User: The target is the transcription regulator AsnC/Lrp ligand binding domain-containing protein: MRAFVLVKAVTGKERSMLESLQGIASLEEMHFLFGEYDYILTLEVADTVTLSRLVSSRIRKIPGVAQTVTLLEAPV

The starting antibody Fv, numbered sequentially along each chain (H: heavy, L: light, no prefix for the target), is: VH: EVQLVESGAEVKKPGSSVKVSCKASGGTSSNYGISWVRQAPGQGLEWMGRIFPTYGTTRYAQKFQGRVTITADESTSTAYMELSSLRSEDTAVYYCARRDFDDDGPSKEYWGQGTTVTVSS VL: QSALTQPASVSGSLGQSVTISCTGTSSDRLFRFPPSWYQQHPGKAPNLMIYDTDRQSGVSNRFSGSKSGNTASLTISGLQAEDEADYYCSSLNSRVNWVFGGGTKLTVL

Co-folded model of the target and the binder:
């Protein structure tokens, strides 16, 4: 299943955050944004339980990640 | 003070496989990636893939997907790159490169000396 | 077909300065991910000189990196004969792959 994670980075830790995100196997794309959030991550995961664990136990644990919002791809 | 030493030069026939090793000495970081980069004679650098040994994850360049396998053995501090179904175009120098991520960005990056692989009949 | 565009060659005289450019595409813009600059002498492995805009340990202060818009630049001042080499920029793209520019051959006149 495809999901999107909006990320707000900690000022001054963007580079280390980007290096750490590379280790996430389900990460397909990263894009820089203008606006409230700094990056959007495209993830391909098996199910919502796997996604929830990845966000809470891996992504949010990266020191440069201040906030996240998880979005699921709509089936249409 | 990490040093990377690659295995010796190889001459291979088309259709065979090659496995190049990259042994690290002196490294203490638990958060690092090892990339494989090749360079054909007179040409530029071409990234093949990367392994993150602590996470056990790999990424491969699309061009090499299906022909390259990158592995690591942390007990021997050695990474491996195996390229199958070799063709004359695969004649190149193959480098391993290590980045440690313990600091903000790679303040520490290390390259092996390169392994020449020649594919000829 | 590199996503990062470099001039094929640049030249300069001893003691002068040169600048090597590296430009991303509209879809894979360079400064969104930290660029890197590598020096490669013939028969040797590449050597990381600049990460983002930061000089690596042991690299002469004659080498400086800058970025503006979709372009990163490597400037070498006070050119010396040993600066004659190939120079590569690199970056992470949006598909989380490392990419290299095509390389720039620096000739010291």
């Amino acid at each position: 299943m495809r999901a999107f994670v909006l990320v707000k980075a900690v000022t001054g830790k963007e580079r280390s955050m980007l290096e750490s995100l590379q280790g996430i196997a389900s990460l397909e794309e990263m894009h820089f944004l203008f606006g409230e959030y700094d990056y959007i991550l495209t993830l391909e995961v098996a199910d919502t339980v796997t996604l929830s664990r990845l966000v809470s136990s891996r992504i949010r644990k990266i020191p440069g990640v201040a906030q996240t919002v998880t979005l699921l791809e709509a089936p249409v | 003070e990490v040093q990377l030493v690659e295995s010796g030069a190889e001459v291979k026939k088309p259709g065979s496989s090659v496995k190049v090793s990259c042994k690290a000495s002196g490294g203490t970081s638990s958060n690092y990636g090892i990339s494989w980069v090749r360079q054909a004679p007179g040409q530029g650098l071409e990234w093949m893939g990367r392994i993150f040994p602590t996470y056990g994850t790999t990424r491969y360049a699309q061009k090499f997907q299906g022909r390259v396998t990158i592995t690591a053995d942390e007990s021997t501090s050695t990474a491996y790159m195996e390229l199958s179904s070799l063709r004359s175009e695969d004649t190149a120098v193959y480098y391993c490169a290590r980045r440690d991520f313990d600091d903000d960005g790679p303040s520490k990056e290390y390259w092996g000396q390169g392994t020449t692989v020649t594919v000829s009949s | 077909q590199s996503a990062l565009t470099q001039p094929a060659s640049v030249s300069g005289s001893l003691g002068q300065s040169v600048t090597i450019s590296c430009t991303g595409t509209s879809s894979d813009r360079l400064f969104r991910f930290p660029p890197s600059w590598y020096q490669q002498h013939p028969g040797k492995a590449p050597n990381l000189m600049i990460y983002d805009t930061d000089r690596q340990s042991g690299v002469s202060n004659r080498f400086s990196g800058s970025k503006s818009g979709n372009t990163a630049s490597l400037t070498i001042s006070g050119l010396q004969a040993e600066d004659e080499a190939d120079y590569y920029c690199s970056s992470l793209n949006s598909r989380v792959n490392w990419v290299f520019g095509g390389g720039t051959k620096l000739t010291v006149l």

Advisor: All structures and binding outcomes here are computed predictions, not measurements.

User: What does H:R50Y + H:F101N do?

Advisor: This variant is predicted to bind more weakly than the start. H:Tyr50 rests against Gln22 without the arginine's hydrogen bond. H:Asn101 hydrogen-bonds to Ser16 and Ser20 but gives up the phenylalanine's packing against Glu19, which also loses its bond to L:Tyr51. Either substitution could be responsible.

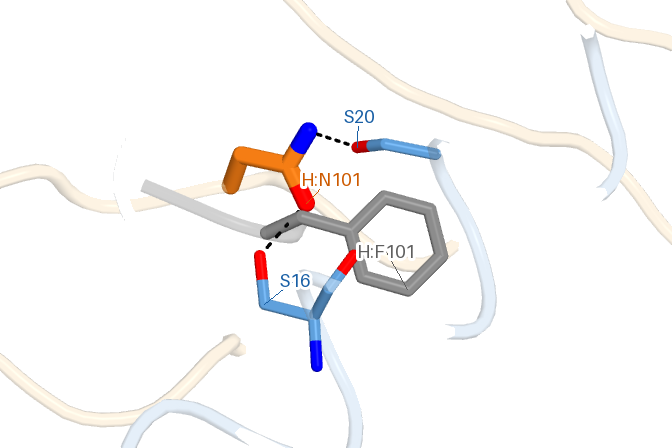
H:F101N beside Ser16 and Ser20, with the old side chain gray, the new one orange and target residues blue. Each close-up shows one of several predicted models, with close polar atoms joined by dashes; a bond that most other predictions lack is treated as absent in the text.

User: What about L:R95Y?

Advisor: It is predicted to be advantageous and becomes the running best. In CDR-L3, the arginine only grazes Glu28 and Glu29, whereas the tyrosine lies against Glu29. The pose also shifts, bringing H:Phe52 and H:Tyr55 onto Ala25 and breaking the H:Arg50 bond to Gln22, so the gain may not be purely local.

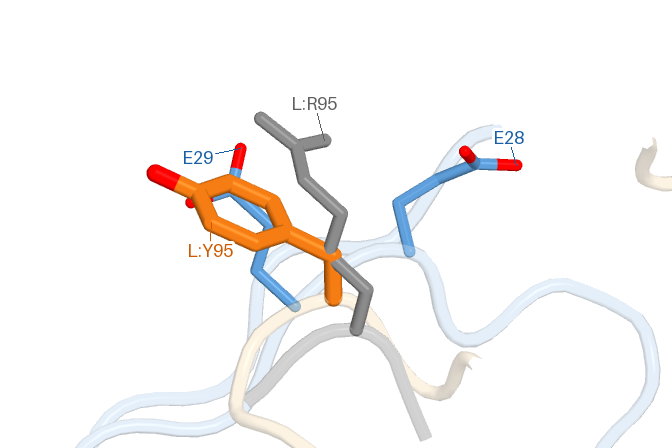
L:R95Y with Glu28 and Glu29.

User: And adding L:Y51T?

Advisor: Predicted binding is weaker than for the running best. This framework tyrosine leans on Glu19, while threonine merely brushes Arg15, probably too short to replace the ring. The pose shifts and H:Arg50 gains a salt bridge to Glu19, apparently without compensating.

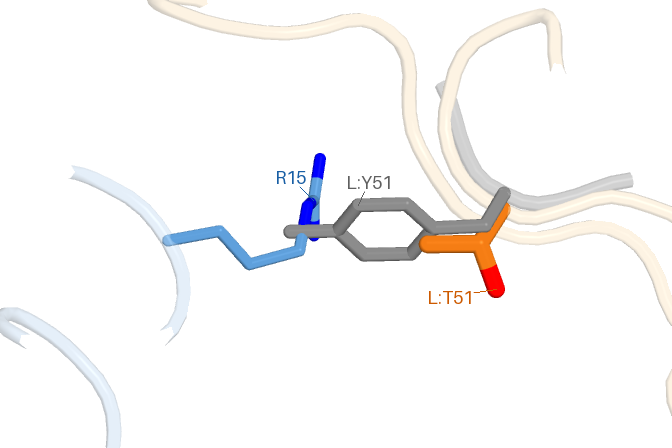
L:Y51T with Arg15.

User: How does L:F31L + L:D54E fare?

Advisor: The pair is predicted to be damaging. L:Leu31 loses a faint contact with Phe32, L:Glu54 loses the aspartate's salt bridge to Arg15, and the pose moves. Glutamate keeps the charge, so that bridge may depend on geometry, though neither substitution is tested alone.

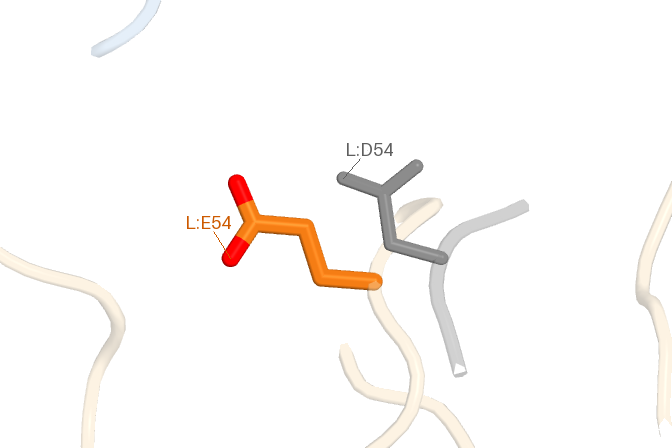
L:D54E, with no target residue close enough to draw.

User: What happens with H:F101W?

Advisor: It is predicted to bind more tightly and joins L:R95Y in the running best. In CDR-H3, the phenylalanine sits against Gln22 and Gly23; tryptophan instead covers Glu19 and Ser20 and hydrogen-bonds to Ser20. The pose shifts much as in the two preceding, weaker variants, so the benefit probably comes from the indole's broad surface and hydrogen-bond donor.

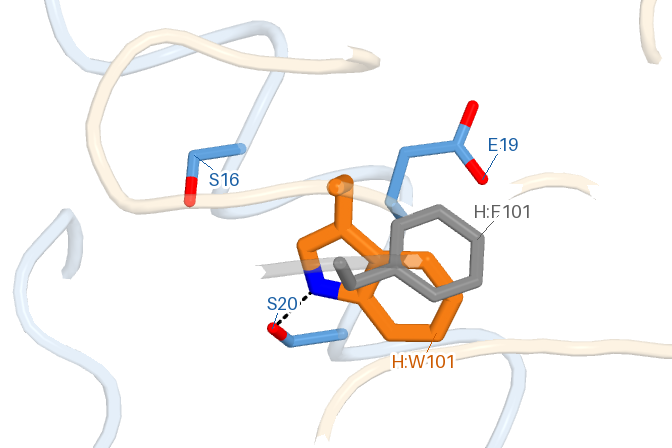
H:F101W with Ser16, Glu19 and Ser20.

User: And H:G105Q + L:V96Y?

Advisor: This variant is predicted to bind far more weakly. H:Gln105 loses glycine's slight contact with Arg15 and Ser16, while L:Tyr96 meets the same residues as valine: Gln22, Leu27, Glu29 and Met30. Elsewhere, H:Trp101 lets go of Ser20 and the H:Arg50 salt bridge to Glu19 breaks. Crowding by tyrosine or lost glycine flexibility could be the cause.

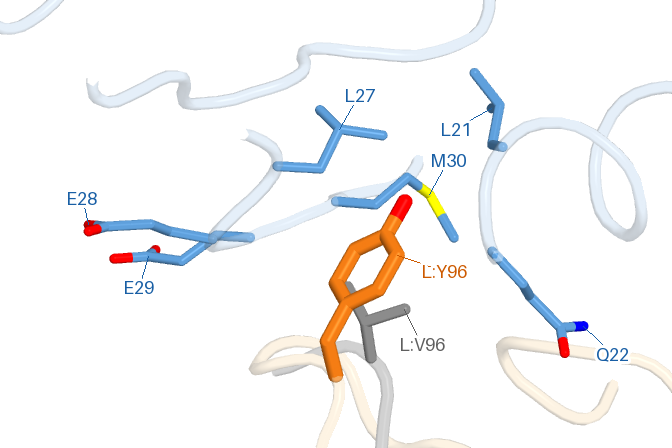
L:V96Y with neighbours including Gln22, Leu27, Glu29 and Met30.

User: What does H:G33Y + L:P34L do?

Advisor: It is predicted to be advantageous, and both substitutions enter the running best. Where glycine makes no lasting contact, H:Tyr33 hydrogen-bonds to Glu19 and lies against Gln22. L:Leu34 settles against Arg15 and Leu18, which proline hardly reaches. Nearby polar contacts rearrange, with Glu19 gaining L:Tyr51 as a partner and losing H:Arg50. Both larger side chains plausibly fill spare room, but their contributions cannot be separated.

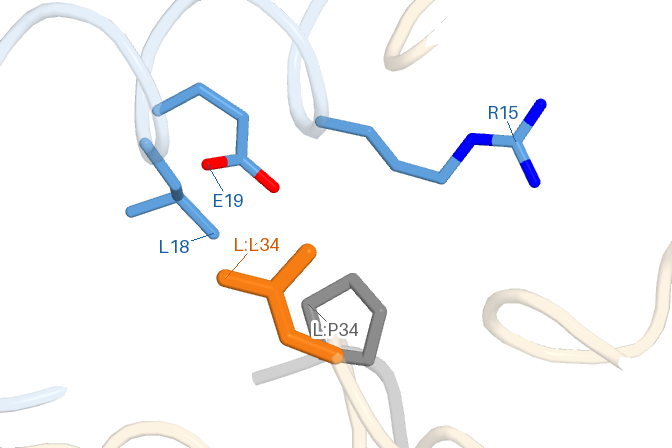
L:P34L with Arg15, Leu18 and Glu19.

User: How about H:Y55D?

Advisor: It is predicted to be tolerated, with no clear gain, so the running best stands. Tyrosine's packing against Arg58 becomes a salt bridge, while H:Thr57 loses its bond to the Gly23 backbone. The exchange appears roughly even.

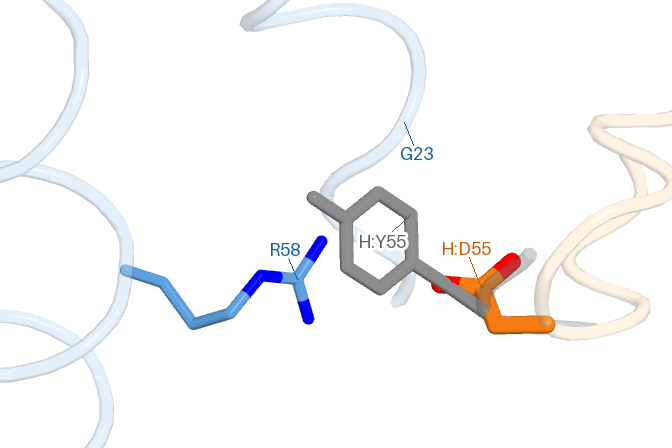
H:Y55D with Gly23 and Arg58.

User: And H:F52Y + L:D54N?

Advisor: Weaker binding is predicted. H:Tyr52 keeps phenylalanine's contact with Gly23 but not with Gln22, and neutral L:Asn54 cannot form the salt bridge to Arg15. Hydrogen bonds from H:Arg59 to Glu28 and H:Asp103 to Ser16 also disappear. The cost could come from either site.

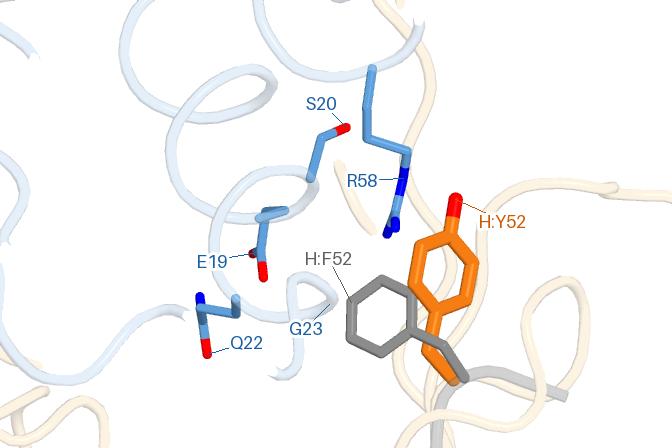
H:F52Y with neighbours including Gln22 and Gly23.

User: What about H:P106L?

Advisor: Predicted binding is about the same, and proline stays. Neither side chain holds a contact with the target. The neighbouring H:Asp103 and H:Gly105 gain backbone hydrogen bonds to Lys13 and Arg15 respectively, without evident benefit.

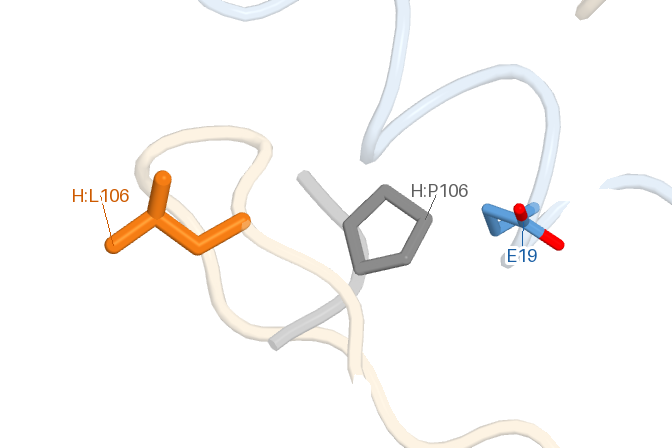
H:P106L with Glu19.

User: How does H:F52Q + L:W98H fare?

Advisor: It is predicted to be damaging. H:Gln52 only skims Gly23, where phenylalanine presses against both Gln22 and Gly23. L:His98 retains tryptophan's hydrogen bond to Gln22 but loses the packing. Together they suggest that Gln22 needs aromatic cover as well as polar partners.

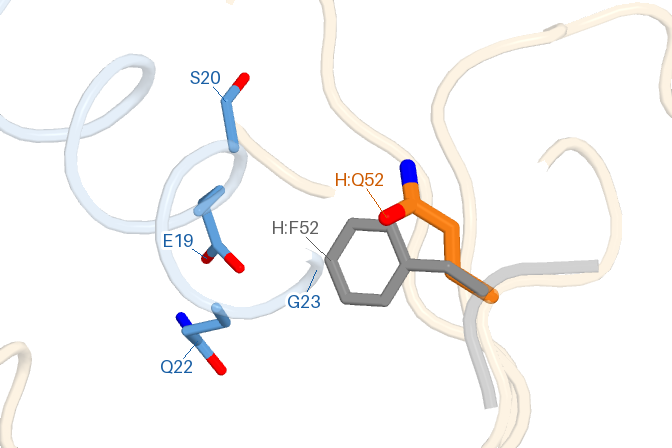
H:F52Q with Glu19, Ser20, Gln22 and Gly23.

User: What does H:Y55E do?

Advisor: The prediction is essentially unchanged, so tyrosine remains. Like aspartate, glutamate replaces packing against Arg58 with a salt bridge. That arginine seems equally well served by a ring or an acid of either length.

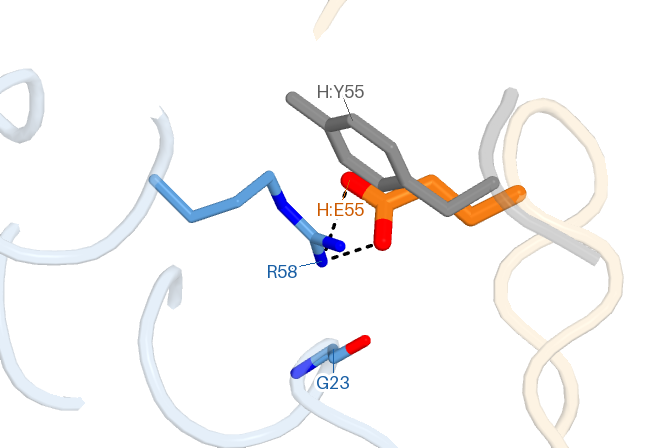
H:Y55E with Gly23 and Arg58.

User: And L:F33N?

Advisor: It is predicted to be tolerated, though it is not carried forward. Asparagine loses the ring's contact with Phe32, and Met30 loses a hydrogen bond from L:Ser94 and packing from L:Val96. The contacts do not explain why this costs so little.

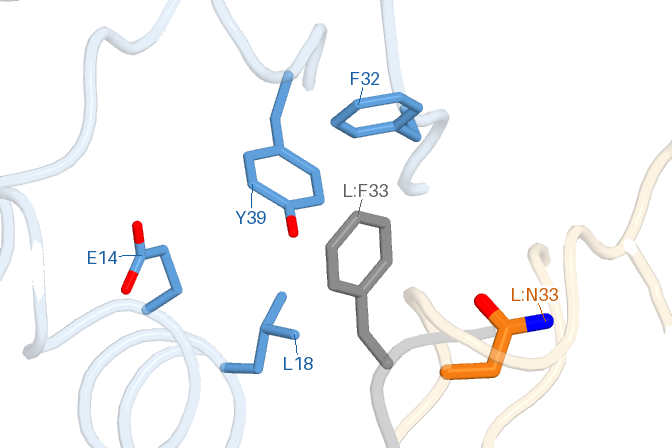
L:F33N with Glu14, Leu18, Phe32 and Tyr39.

User: What happens with H:D103K?

Advisor: It is predicted to be neutral, leaving the running best in place. Lysine drops aspartate's contact with Pro63 but keeps the hydrogen bond to Ser16. That bond uses the backbone, which may be why reversing the charge matters little.

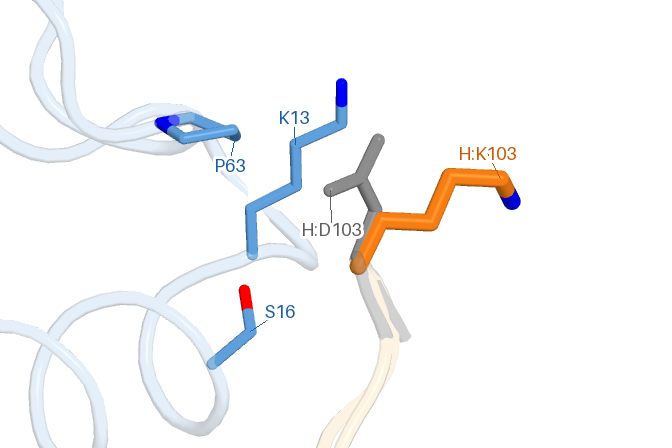
H:D103K with Lys13, Ser16 and Pro63.

User: How about L:L30I?

Advisor: No real change in binding is predicted, and leucine stays. Neither isomer engages the target consistently, so there is probably little to gain or lose.

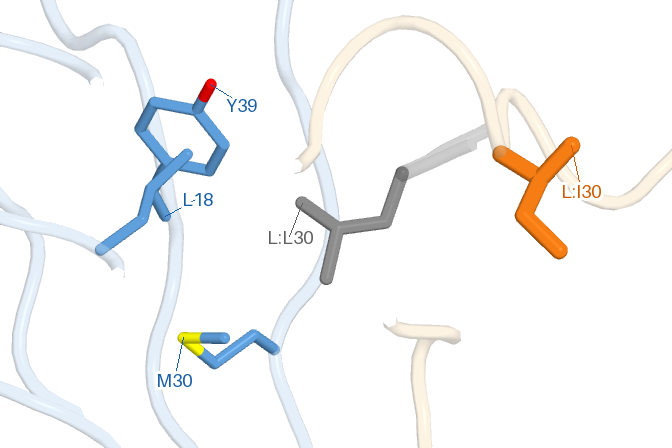
L:L30I with Leu18, Met30 and Tyr39.

User: Which design is best overall?

Advisor: The one carrying H:G33Y + H:F101W + L:P34L + L:R95Y, predicted to bind far more tightly than the start, with a confidently modelled interface: VH: EVQLVESGAEVKKPGSSVKVSCKASGGTSSNYYISWVRQAPGQGLEWMGRIFPTYGTTRYAQKFQGRVTITADESTSTAYMELSSLRSEDTAVYYCARRDWDDDGPSKEYWGQGTTVTVSS VL: QSALTQPASVSGSLGQSVTISCTGTSSDRLFRFLPSWYQQHPGKAPNLMIYDTDRQSGVSNRFSGSKSGNTASLTISGLQAEDEADYYCSSLNSYVNWVFGGGTKLTVL

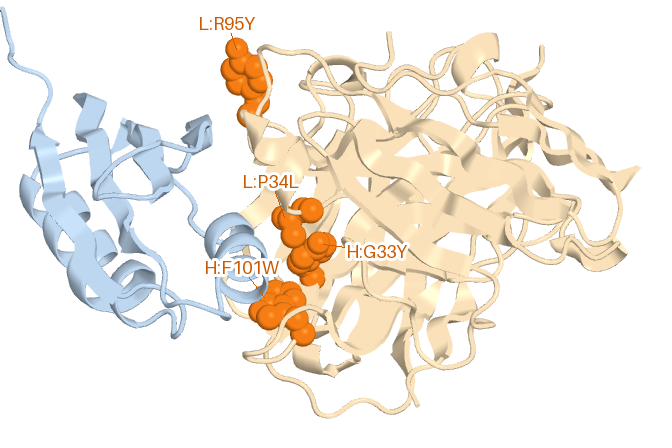
The final complex, with the target pale blue, the binder pale orange and the substituted side chains as orange spheres.

User: What does this target want from a binder?

Advisor: The predictions favor close packing and polar partners along the helix from Arg15 to Gly23. Aromatics that also hydrogen-bond suit it: H:Trp101 at Ser20, H:Tyr33 and L:Tyr51 at Glu19, and L:Trp98 at Gln22. H:Phe52 and H:Arg50 help enclose Gln22, and L:Leu34 covers Arg15 and Leu18. Charges are matched, with L:Asp52 and L:Asp54 facing Arg15 and H:Arg99 facing Glu19. Along the neighbouring strand, the predictions favor L:Tyr95 against Glu29, a compact L:Val96, and backbone pairing between L:Ser94 and Met30.

They argue against shrinking L:Tyr51. Less certainly, because these substitutions come in pairs, they also discourage replacing L:Asp54, disturbing H:Arg50, H:Phe52 or L:Trp98 around Gln22, putting a small polar residue at H:101, and enlarging L:Val96 or H:Gly105. H:55 accepts tyrosine or an acid, while H:103, H:106, L:30 and L:33 tolerate the substitutions tried without predicted gain.